# Designing a minibinder against a BsuPI domain protein

An exposed β-strand poses a chemical problem: its backbone offers hydrogen bonds, but water already supplies those, so a binder must also suit the charged and oily side chains around it. Here the strand belongs to an intracellular proteinase inhibitor BsuPI domain-containing protein from Bacillaceae.

Target sequence: MKKFMLSILMGILLAGCGTDDSAPKDKPAQTVNGGGGKAIVANEVDATLTEKAPLTFQYEVKNQTEQAVSYDFTSSQRYDYSVKDKSGNELLLFSSVASFLQALGKETLAPGSTLAYEINLHNMNLDKGEYTLTVWMTPKGGPKYKTTTNFIVK

Starting 67-residue minibinder: SNVEMIVYLDDDGNLVIIVKTKRREIELILDKKLFDPGFDPEGDNLRVKYEDGELTVRYKKFELRIK

Here is the predicted structure of the unmutated complex.
Amino acid sequence: MKKFMLSILMGILLAGCGTDDSAPKDKPAQTVNGGGGKAIVANEVDATLTEKAPLTFQYEVKNQTEQAVSYDFTSSQRYDYSVKDKSGNELLLFSSVASFLQALGKETLAPGSTLAYEINLHNMNLDKGEYTLTVWMTPKGGPKYKTTTNFIVK
Amino acid sequence: SNVEMIVYLDDDGNLVIIVKTKRREIELILDKKLFDPGFDPEGDNLRVKYEDGELTVRYKKFELRIK
């Protein structure tokens, strides 16, 4: 007994609010033997933040455990991010300018699977310089998997 | 791929949407107040789609996207 309905359209971001700090990862990466390669962090949820093209970032949360991991949400928000200049001044907090629908949610991520979010900063009209992007998930109970990367506007 | 999608009204009249795939399960509960009186989840005004890892729910003026 399954019902399938399909629709499409683009979204406009809806405003929400709320930020908090939490520890994103608790295990250091280990270098394997003879090289500077990144160690595999087995049996943990791992988050990465990568600039795929100028001012376009991919935030990924990978369940590297052998168990499904579940997250509860009190709105349509799934992540938040902050952009800071070189001096540490916050130039943007995504949740302060975006809108979110009040919908209860639960996400369950199977072992080995990844949640992925794209973040585009083109509309910020940043001056040339160095910046920091920090991204985190926003489940009920506070931020998780906070991840930071530096980037340059030329 | 095998995507299962379940859409129904719960006993309180809220819209429940469940998407199950090999990789993840998404559950959403949308408050009945978002919908007009007499709302029918099988009617023409609700669109629910799961493509490329993104769940989209559209009803009249609102749209929800979960990636």
């Amino acid at each position: 007994m399954k019902k399938f309905m399909l629709s499409i359209l683009m979204g406009i971001l809806l405003a929400g609010c709320g930020t908090d700090d939490s520890a994103p990862k608790d295990k250091p990466a280990q270098t394997v033997n003879g090289g500077g390669g990144k160690a595999i962090v087995a049996n943990e949820v791992d988050a990465t933040l990568t600039e795929k093209a100028p001012l376009t970032f991919q935030y990924e949360v990978k369940n590297q455990t052998e168990q499904a991991v579940s997250y509860d949400f009190t709105s349509s928000q799934r992540y938040d991010y902050s952009v800071k200049d070189k001096s540490g001044n916050e130039l943007l907090l995504f949740s302060s300018v975006a809108s979110f629908l009040q919908a209860l949610g639960k996400e369950t991520l199977a072992p080995g699977s990844t949640l992925a979010y794209e973040i585009n900063l083109h509309n910020m009209n940043l001056d040339k310089g160095e910046y920091t992007l920090t991204v985190w998930m926003t489940p009920k109970g506070g931020p998780k998997y906070k991840t930071t990367t530096n980037f340059i506007v030329k | 791929s095998n995507v299962e999608m379940i859409v129904y009204l719960d006993d309180d009249g809220n819209l429940v949407i469940i998407v199950k795939t090999k990789r993840r399960e998404i559950e959403l509960i949308l408050d009945k107040k978002l919908f007009d009186p007499g709302f029918d989840p099988e009617g023409d005004n609700l669109r629910v789609k799961y493509e490329d890892g993104e769940l989209t729910v559209r009803y009249k003026k609102f749209e929800l996207r979960i990636k």

All structures, and all verdicts on whether binding rises, falls or holds, are computed rather than measured.

The binder's third strand pairs with target Leu104, Lys106 and Thr108, while its sixth lies against target Ser76, Arg78 and Leu101. Each trial edits the current lead, initially the starting design.

## Trial 1

Q: Does the I6E, K22D, L34Y variant retain, exceed or fall short of the starting design's predicted binding?

A: It exceeds it and becomes the current lead. Loop residue Tyr34 keeps leucine's contact with target Leu101, and adds packing against target Gln102 and a hydrogen bond to its backbone. First-strand Glu6 gains a salt bridge to target Lys3, while loop position 22 still only grazes target Ala110. Either new interaction could help.

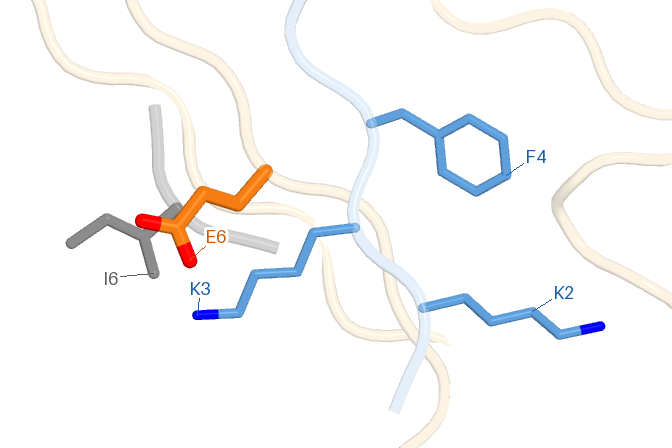
I6E beside target Lys2, Lys3 and Phe4, with the old side chain gray, the new one orange and target residues blue. Dashes in these pictures mark polar contacts in a single prediction; the text counts only contacts that most of the models share.

## Trial 2

Q: What do P41N and E42F do to predicted affinity?

A: They lower it. In this binder loop, Glu42 rests against target Phe4 and Pro41 brushes it. Neither replacement holds a contact, and losing proline may also loosen the loop.

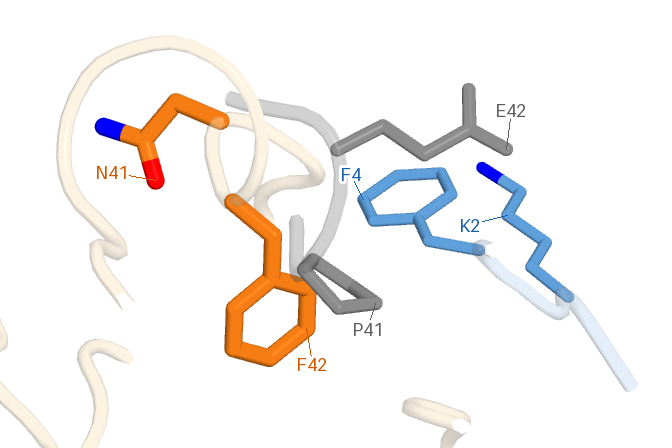
E42F and P41N with target Lys2 and Phe4.

## Trial 3

Q: In your view, do D40Q and Y50I make the binder stick better?

A: No, predicted binding worsens. Loop residue Gln40 newly grazes target Phe4, and fourth-strand position 50 trades a faint contact with target Ile8 for one with Met10. The binder shifts and its Asp31 gains a backbone bond to target Gln102, so the contacts do not explain the decline.

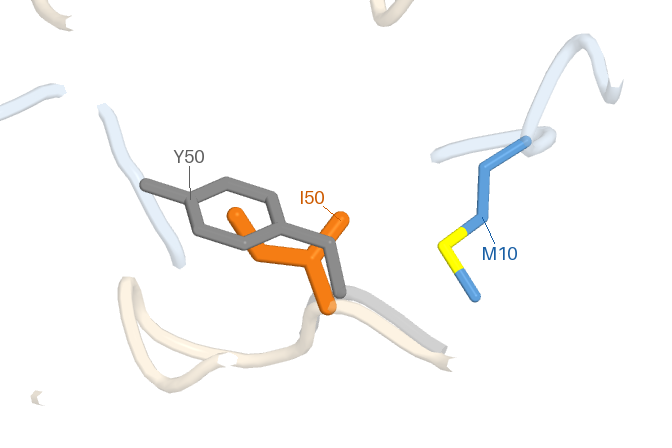
Y50I near target Met10, with the old binder laid onto the new pose.

## Trial 4

Q: Is the I29G, E51F, L64F variant predicted to bind worse than the current lead?

A: Yes, it is worse. The binder moves, although Gly29 keeps its backbone bond to target Leu104 and Phe64 still meets target Ser76 and Leu101. Position 51 stays off the interface. Glycine's flexibility may weaken the pairing strand.

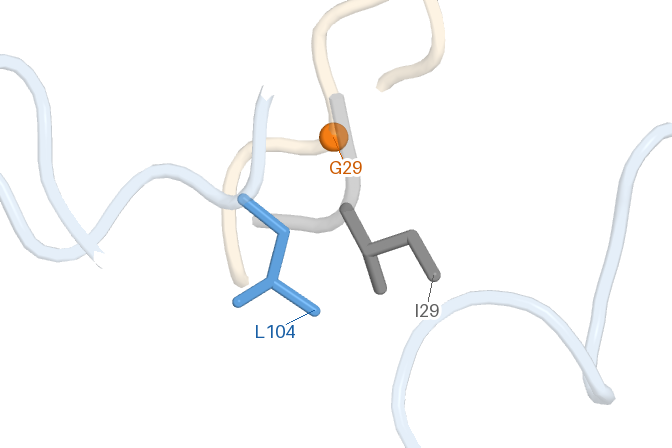
I29G with target Leu104.

## Trial 5

Q: Could you say whether the binder attaches better after Y8F and I66G?

A: No, it is predicted to attach less well. First-strand position 8 loses target Met1 and Lys3, sixth-strand position 66 loses target Ser76 and Arg78, and the binder shifts. Removing either the hydroxyl or the branched side chain could be responsible.

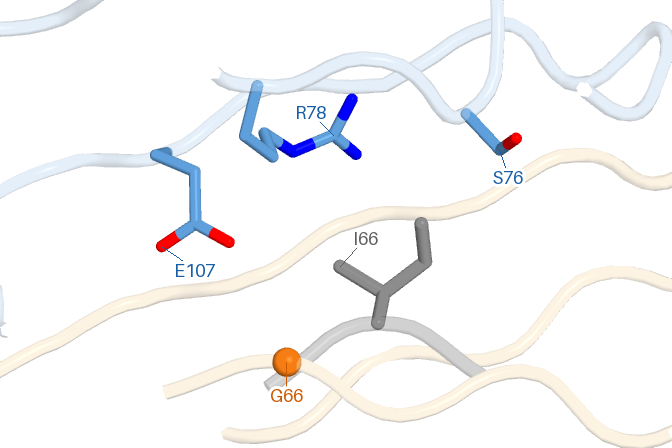
I66G with target Ser76, Arg78 and Glu107.

## Trial 6

Q: Does the R24E, E27A, E42D variant retain, exceed or fall short of the current lead's predicted binding?

A: It falls far short, and cannot be placed reliably on the target. In the current lead, Arg24 forms a salt bridge with target Glu107 and leans on target Leu115, Glu27 pairs with target Lys106, and Glu42 meets target Phe4. Glu24 may repel target Glu107, but no edit is isolated.

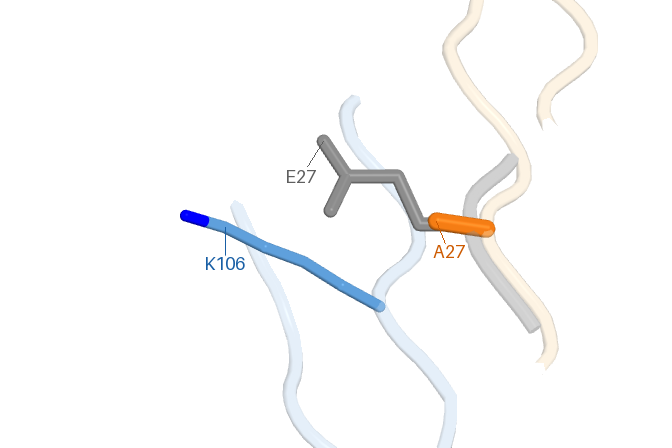
E27A near target Lys106, with the variant laid onto the earlier design's pose.

## Trial 7

Q: What do D31Q and D40W do to predicted affinity?

A: They lower it. Loop position 31 goes from skimming target Gln102 to resting on target Leu104, while Trp40 finds no partner. The binder shifts, and its Tyr34 loses both target Leu101 and the bond to target Gln102, which may outweigh the gain.

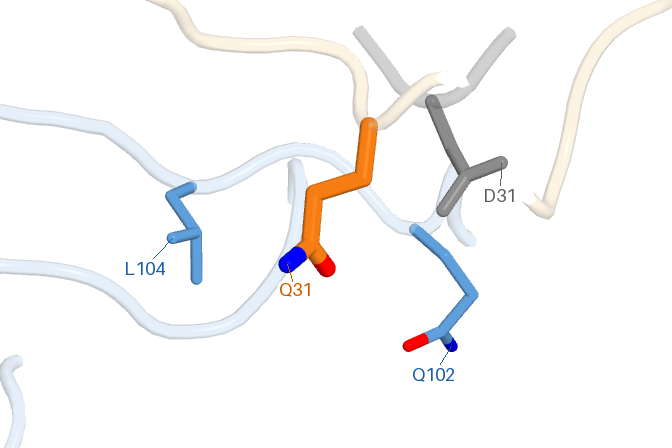
D31Q with target Gln102 and Leu104.

## Trial 8

Q: Would you expect R23H and E42Q to make the binder stick better?

A: No, predicted binding stays roughly level, and the edits are not kept. Despite a shift, loop residue His23 preserves the backbone bond to target Ala110 and still bonds to target Ser113. Gln42 lets go of target Phe4, suggesting that this contact is dispensable.

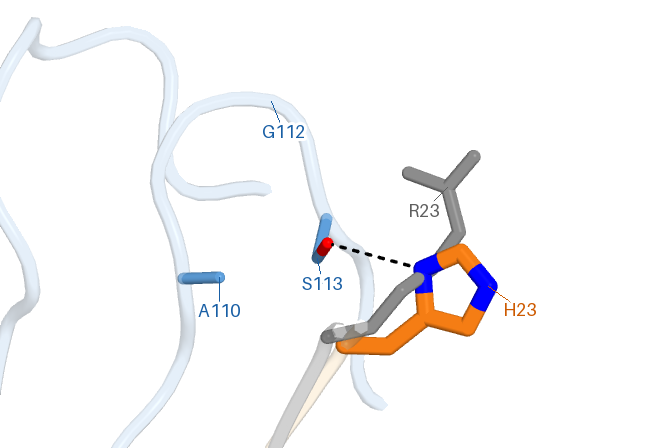
R23H with target Ala110, Gly112 and Ser113.

## Trial 9

Q: Is the I29A, K49N variant predicted to bind worse than the current lead?

A: No, it is equivalent, so the current lead stands. The binder shifts, but Ala29 keeps the backbone bond to target Leu104, and fourth-strand position 49 remains out of contact. Isoleucine's bulk seems unnecessary for this pairing.

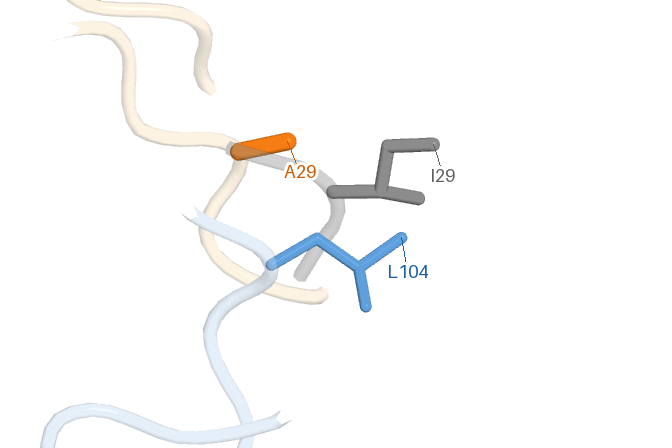
I29A with target Leu104.

## Trial 10

Q: After V3S, R24S and I66A, does the binder attach better?

A: No, it is predicted to attach far less well. Ser3 loses target Ile8, Ser24 gives up the salt bridge to target Glu107 and the contact with target Leu115, and Ala66 scarcely reaches target Arg78. The binder shifts, probably because the smaller side chains offer less support.

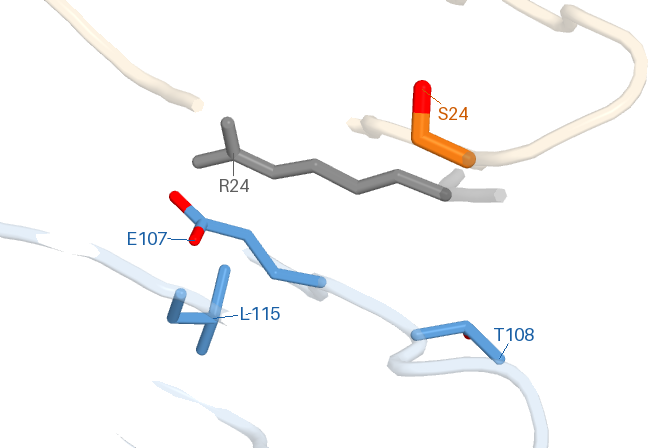
R24S with target Glu107, Thr108 and Leu115.

## Trial 11

Q: Does the Y34L, F62M variant retain, exceed or fall short of the current lead's predicted binding?

A: It retains it, but is not adopted. Sixth-strand Met62 covers target Leu101 as phenylalanine does, while Leu34 loses that residue and the bond to target Gln102. Tyr34 alone may therefore not explain the first trial's gain.

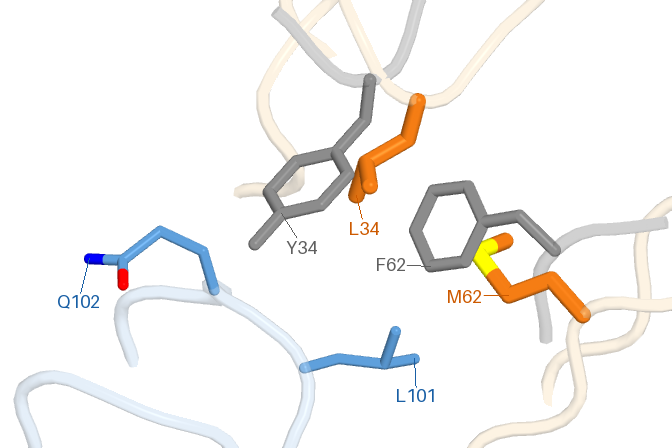
Y34L and F62M with target Leu101 and Gln102.

## Trial 12

Q: What do E25Q and F62M do to predicted affinity?

A: They raise it, and both enter the current lead. Gln25 keeps the backbone bond to target Thr108, and Met62 stays on target Leu101. Binder Glu27 gains packing against target Lys106, and binder Asp31 a backbone bond to target Gln102. Removing a charge near acidic target Glu107 may help the strands settle together.

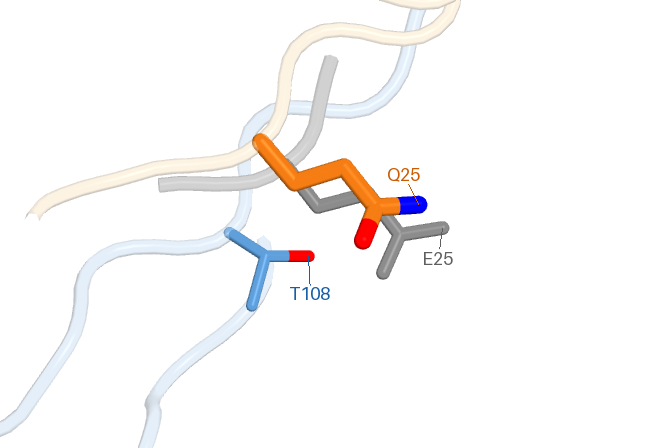
E25Q with target Thr108.

## Trial 13

Q: Do you think L9V and L30I make the binder stick better?

A: Yes, predicted binding improves, and both are carried forward. First-strand Val9 still grazes target Lys2, and third-strand Ile30 still sits against target Ala103. Binder Asp31 gains hydrogen bonding and packing with target Gln102, as binder Lys33 loses its packing there. The β-branched replacements may steady their strands.

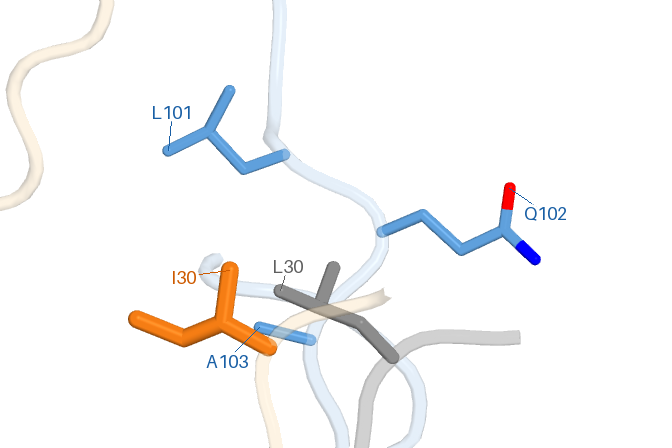
L30I with target Leu101, Gln102 and Ala103.

## Trial 14

Q: Is the V9Y, R23E, I30L variant predicted to bind worse than the current lead?

A: Yes, far worse. Glu23 keeps arginine's contacts with target Ala110 and Ser113, but the binder shifts, Leu30 only skims target Ala103, and Tyr9 leaves target Lys2. Earlier leads tolerate Leu30, so the bulky tyrosine or the combination may be the cause.

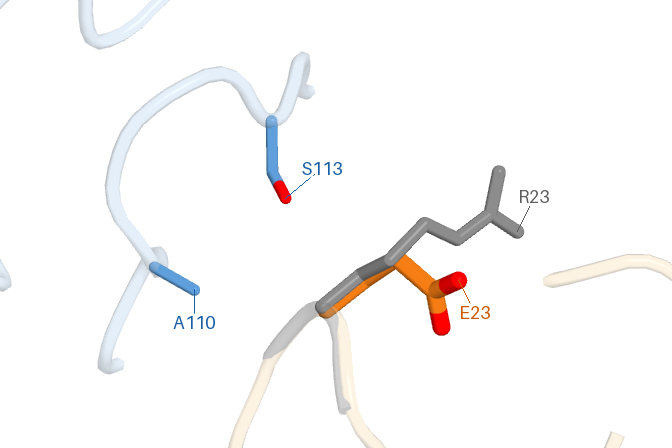
R23E near target Ala110 and Ser113, with the old binder laid onto the new pose.

## Trial 15

Q: Could you say whether the binder attaches better after D31S and Y34I?

A: No, it is predicted to attach far less well. Ile34 still touches target Leu101 and Gln102, but the binder moves and its positions 31, 33 and 34 all lose their hydrogen bonds to that glutamine. Losing this polar network probably explains the drop.

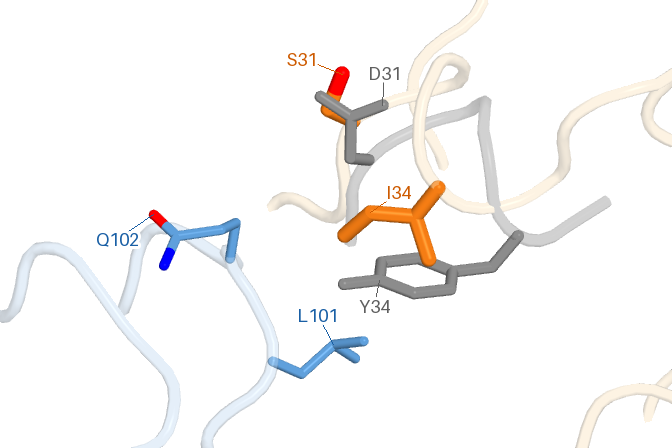
Y34I and D31S with target Leu101 and Gln102.

## Trial 16

Q: Does the D40M, L64V variant retain, exceed or fall short of the current lead's predicted binding?

A: It retains it, and the current lead stays. Met40, like aspartate, has no lasting partner. The shorter Val64 loses target Ser76 but keeps target Leu101, perhaps the more useful neighbour for an oily side chain.

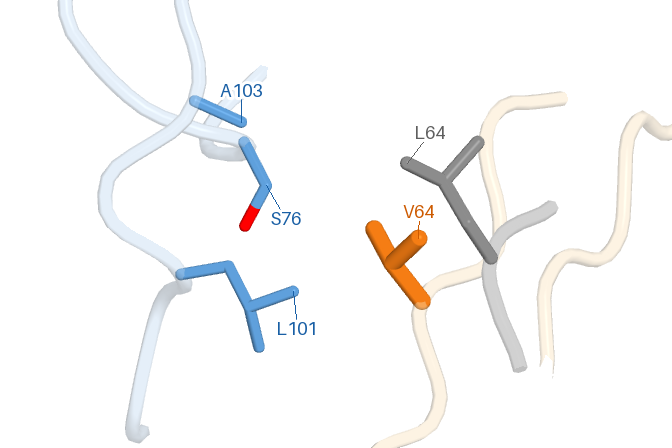
L64V with target Ser76, Leu101 and Ala103.

## Trial 17

Q: What do M5I and R23E do to predicted affinity?

A: They leave it about unchanged, and neither is kept. First-strand Ile5 loses a faint contact with target Leu6. Glu23 keeps its backbone bond to target Ala110 and touches target Ser113 without bonding to it. This charge reversal alone is thus unlikely to explain trial 14.

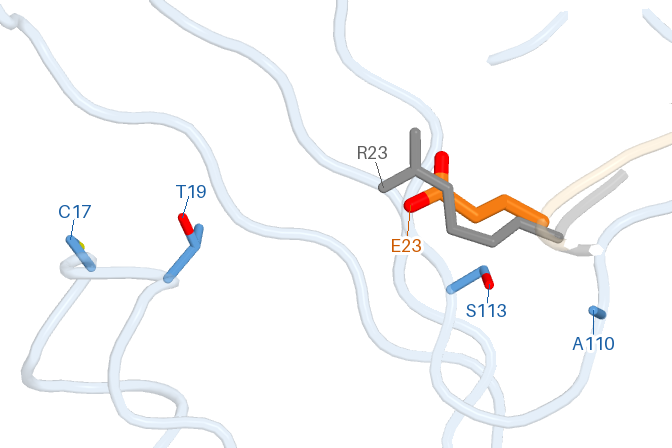
R23E with target Cys17, Thr19, Ala110 and Ser113.

## What this target wants

The best design comes from trial 13 and carries I6E, L9V, K22D, E25Q, L30I, Y34 from L34Y, and F62M. Its interface is confidently modelled, and its predicted binding is far better than the starting design's.

Final sequence: SNVEMEVYVDDDGNLVIIVKTDRRQIELIIDKKYFDPGFDPEGDNLRVKYEDGELTVRYKKMELRIK

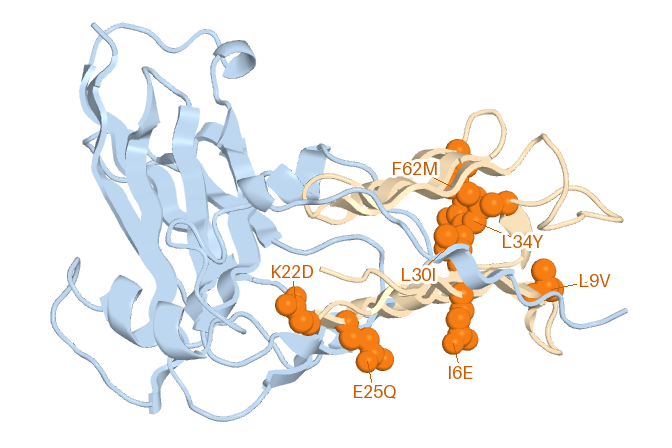
The final complex, with the target pale blue, the binder pale orange and side chains that differ from the start as orange spheres.

The predictions favor backbone pairing from binder positions 23 to 31 along target Ala110 to Gln102. Positions 23 and 29 accept some variety, while the best design has neutral Gln25 and β-branched Ile30. Near one end, they favor positive Arg24 against target Glu107. At the other, they favor Asp31, Lys33 and Tyr34 hydrogen-bonding to target Gln102. Alongside, they favor hydrophobic binder residues at 62 and 64 over target Leu101, and Ile66 against target Arg78.

Though the evidence comes from combined edits, the predictions argue against replacing Arg24 with an acidic or small residue, putting glycine at 29 or a bulky ring at 9, shrinking Ile66, or dismantling the hydrogen bonds around target Gln102.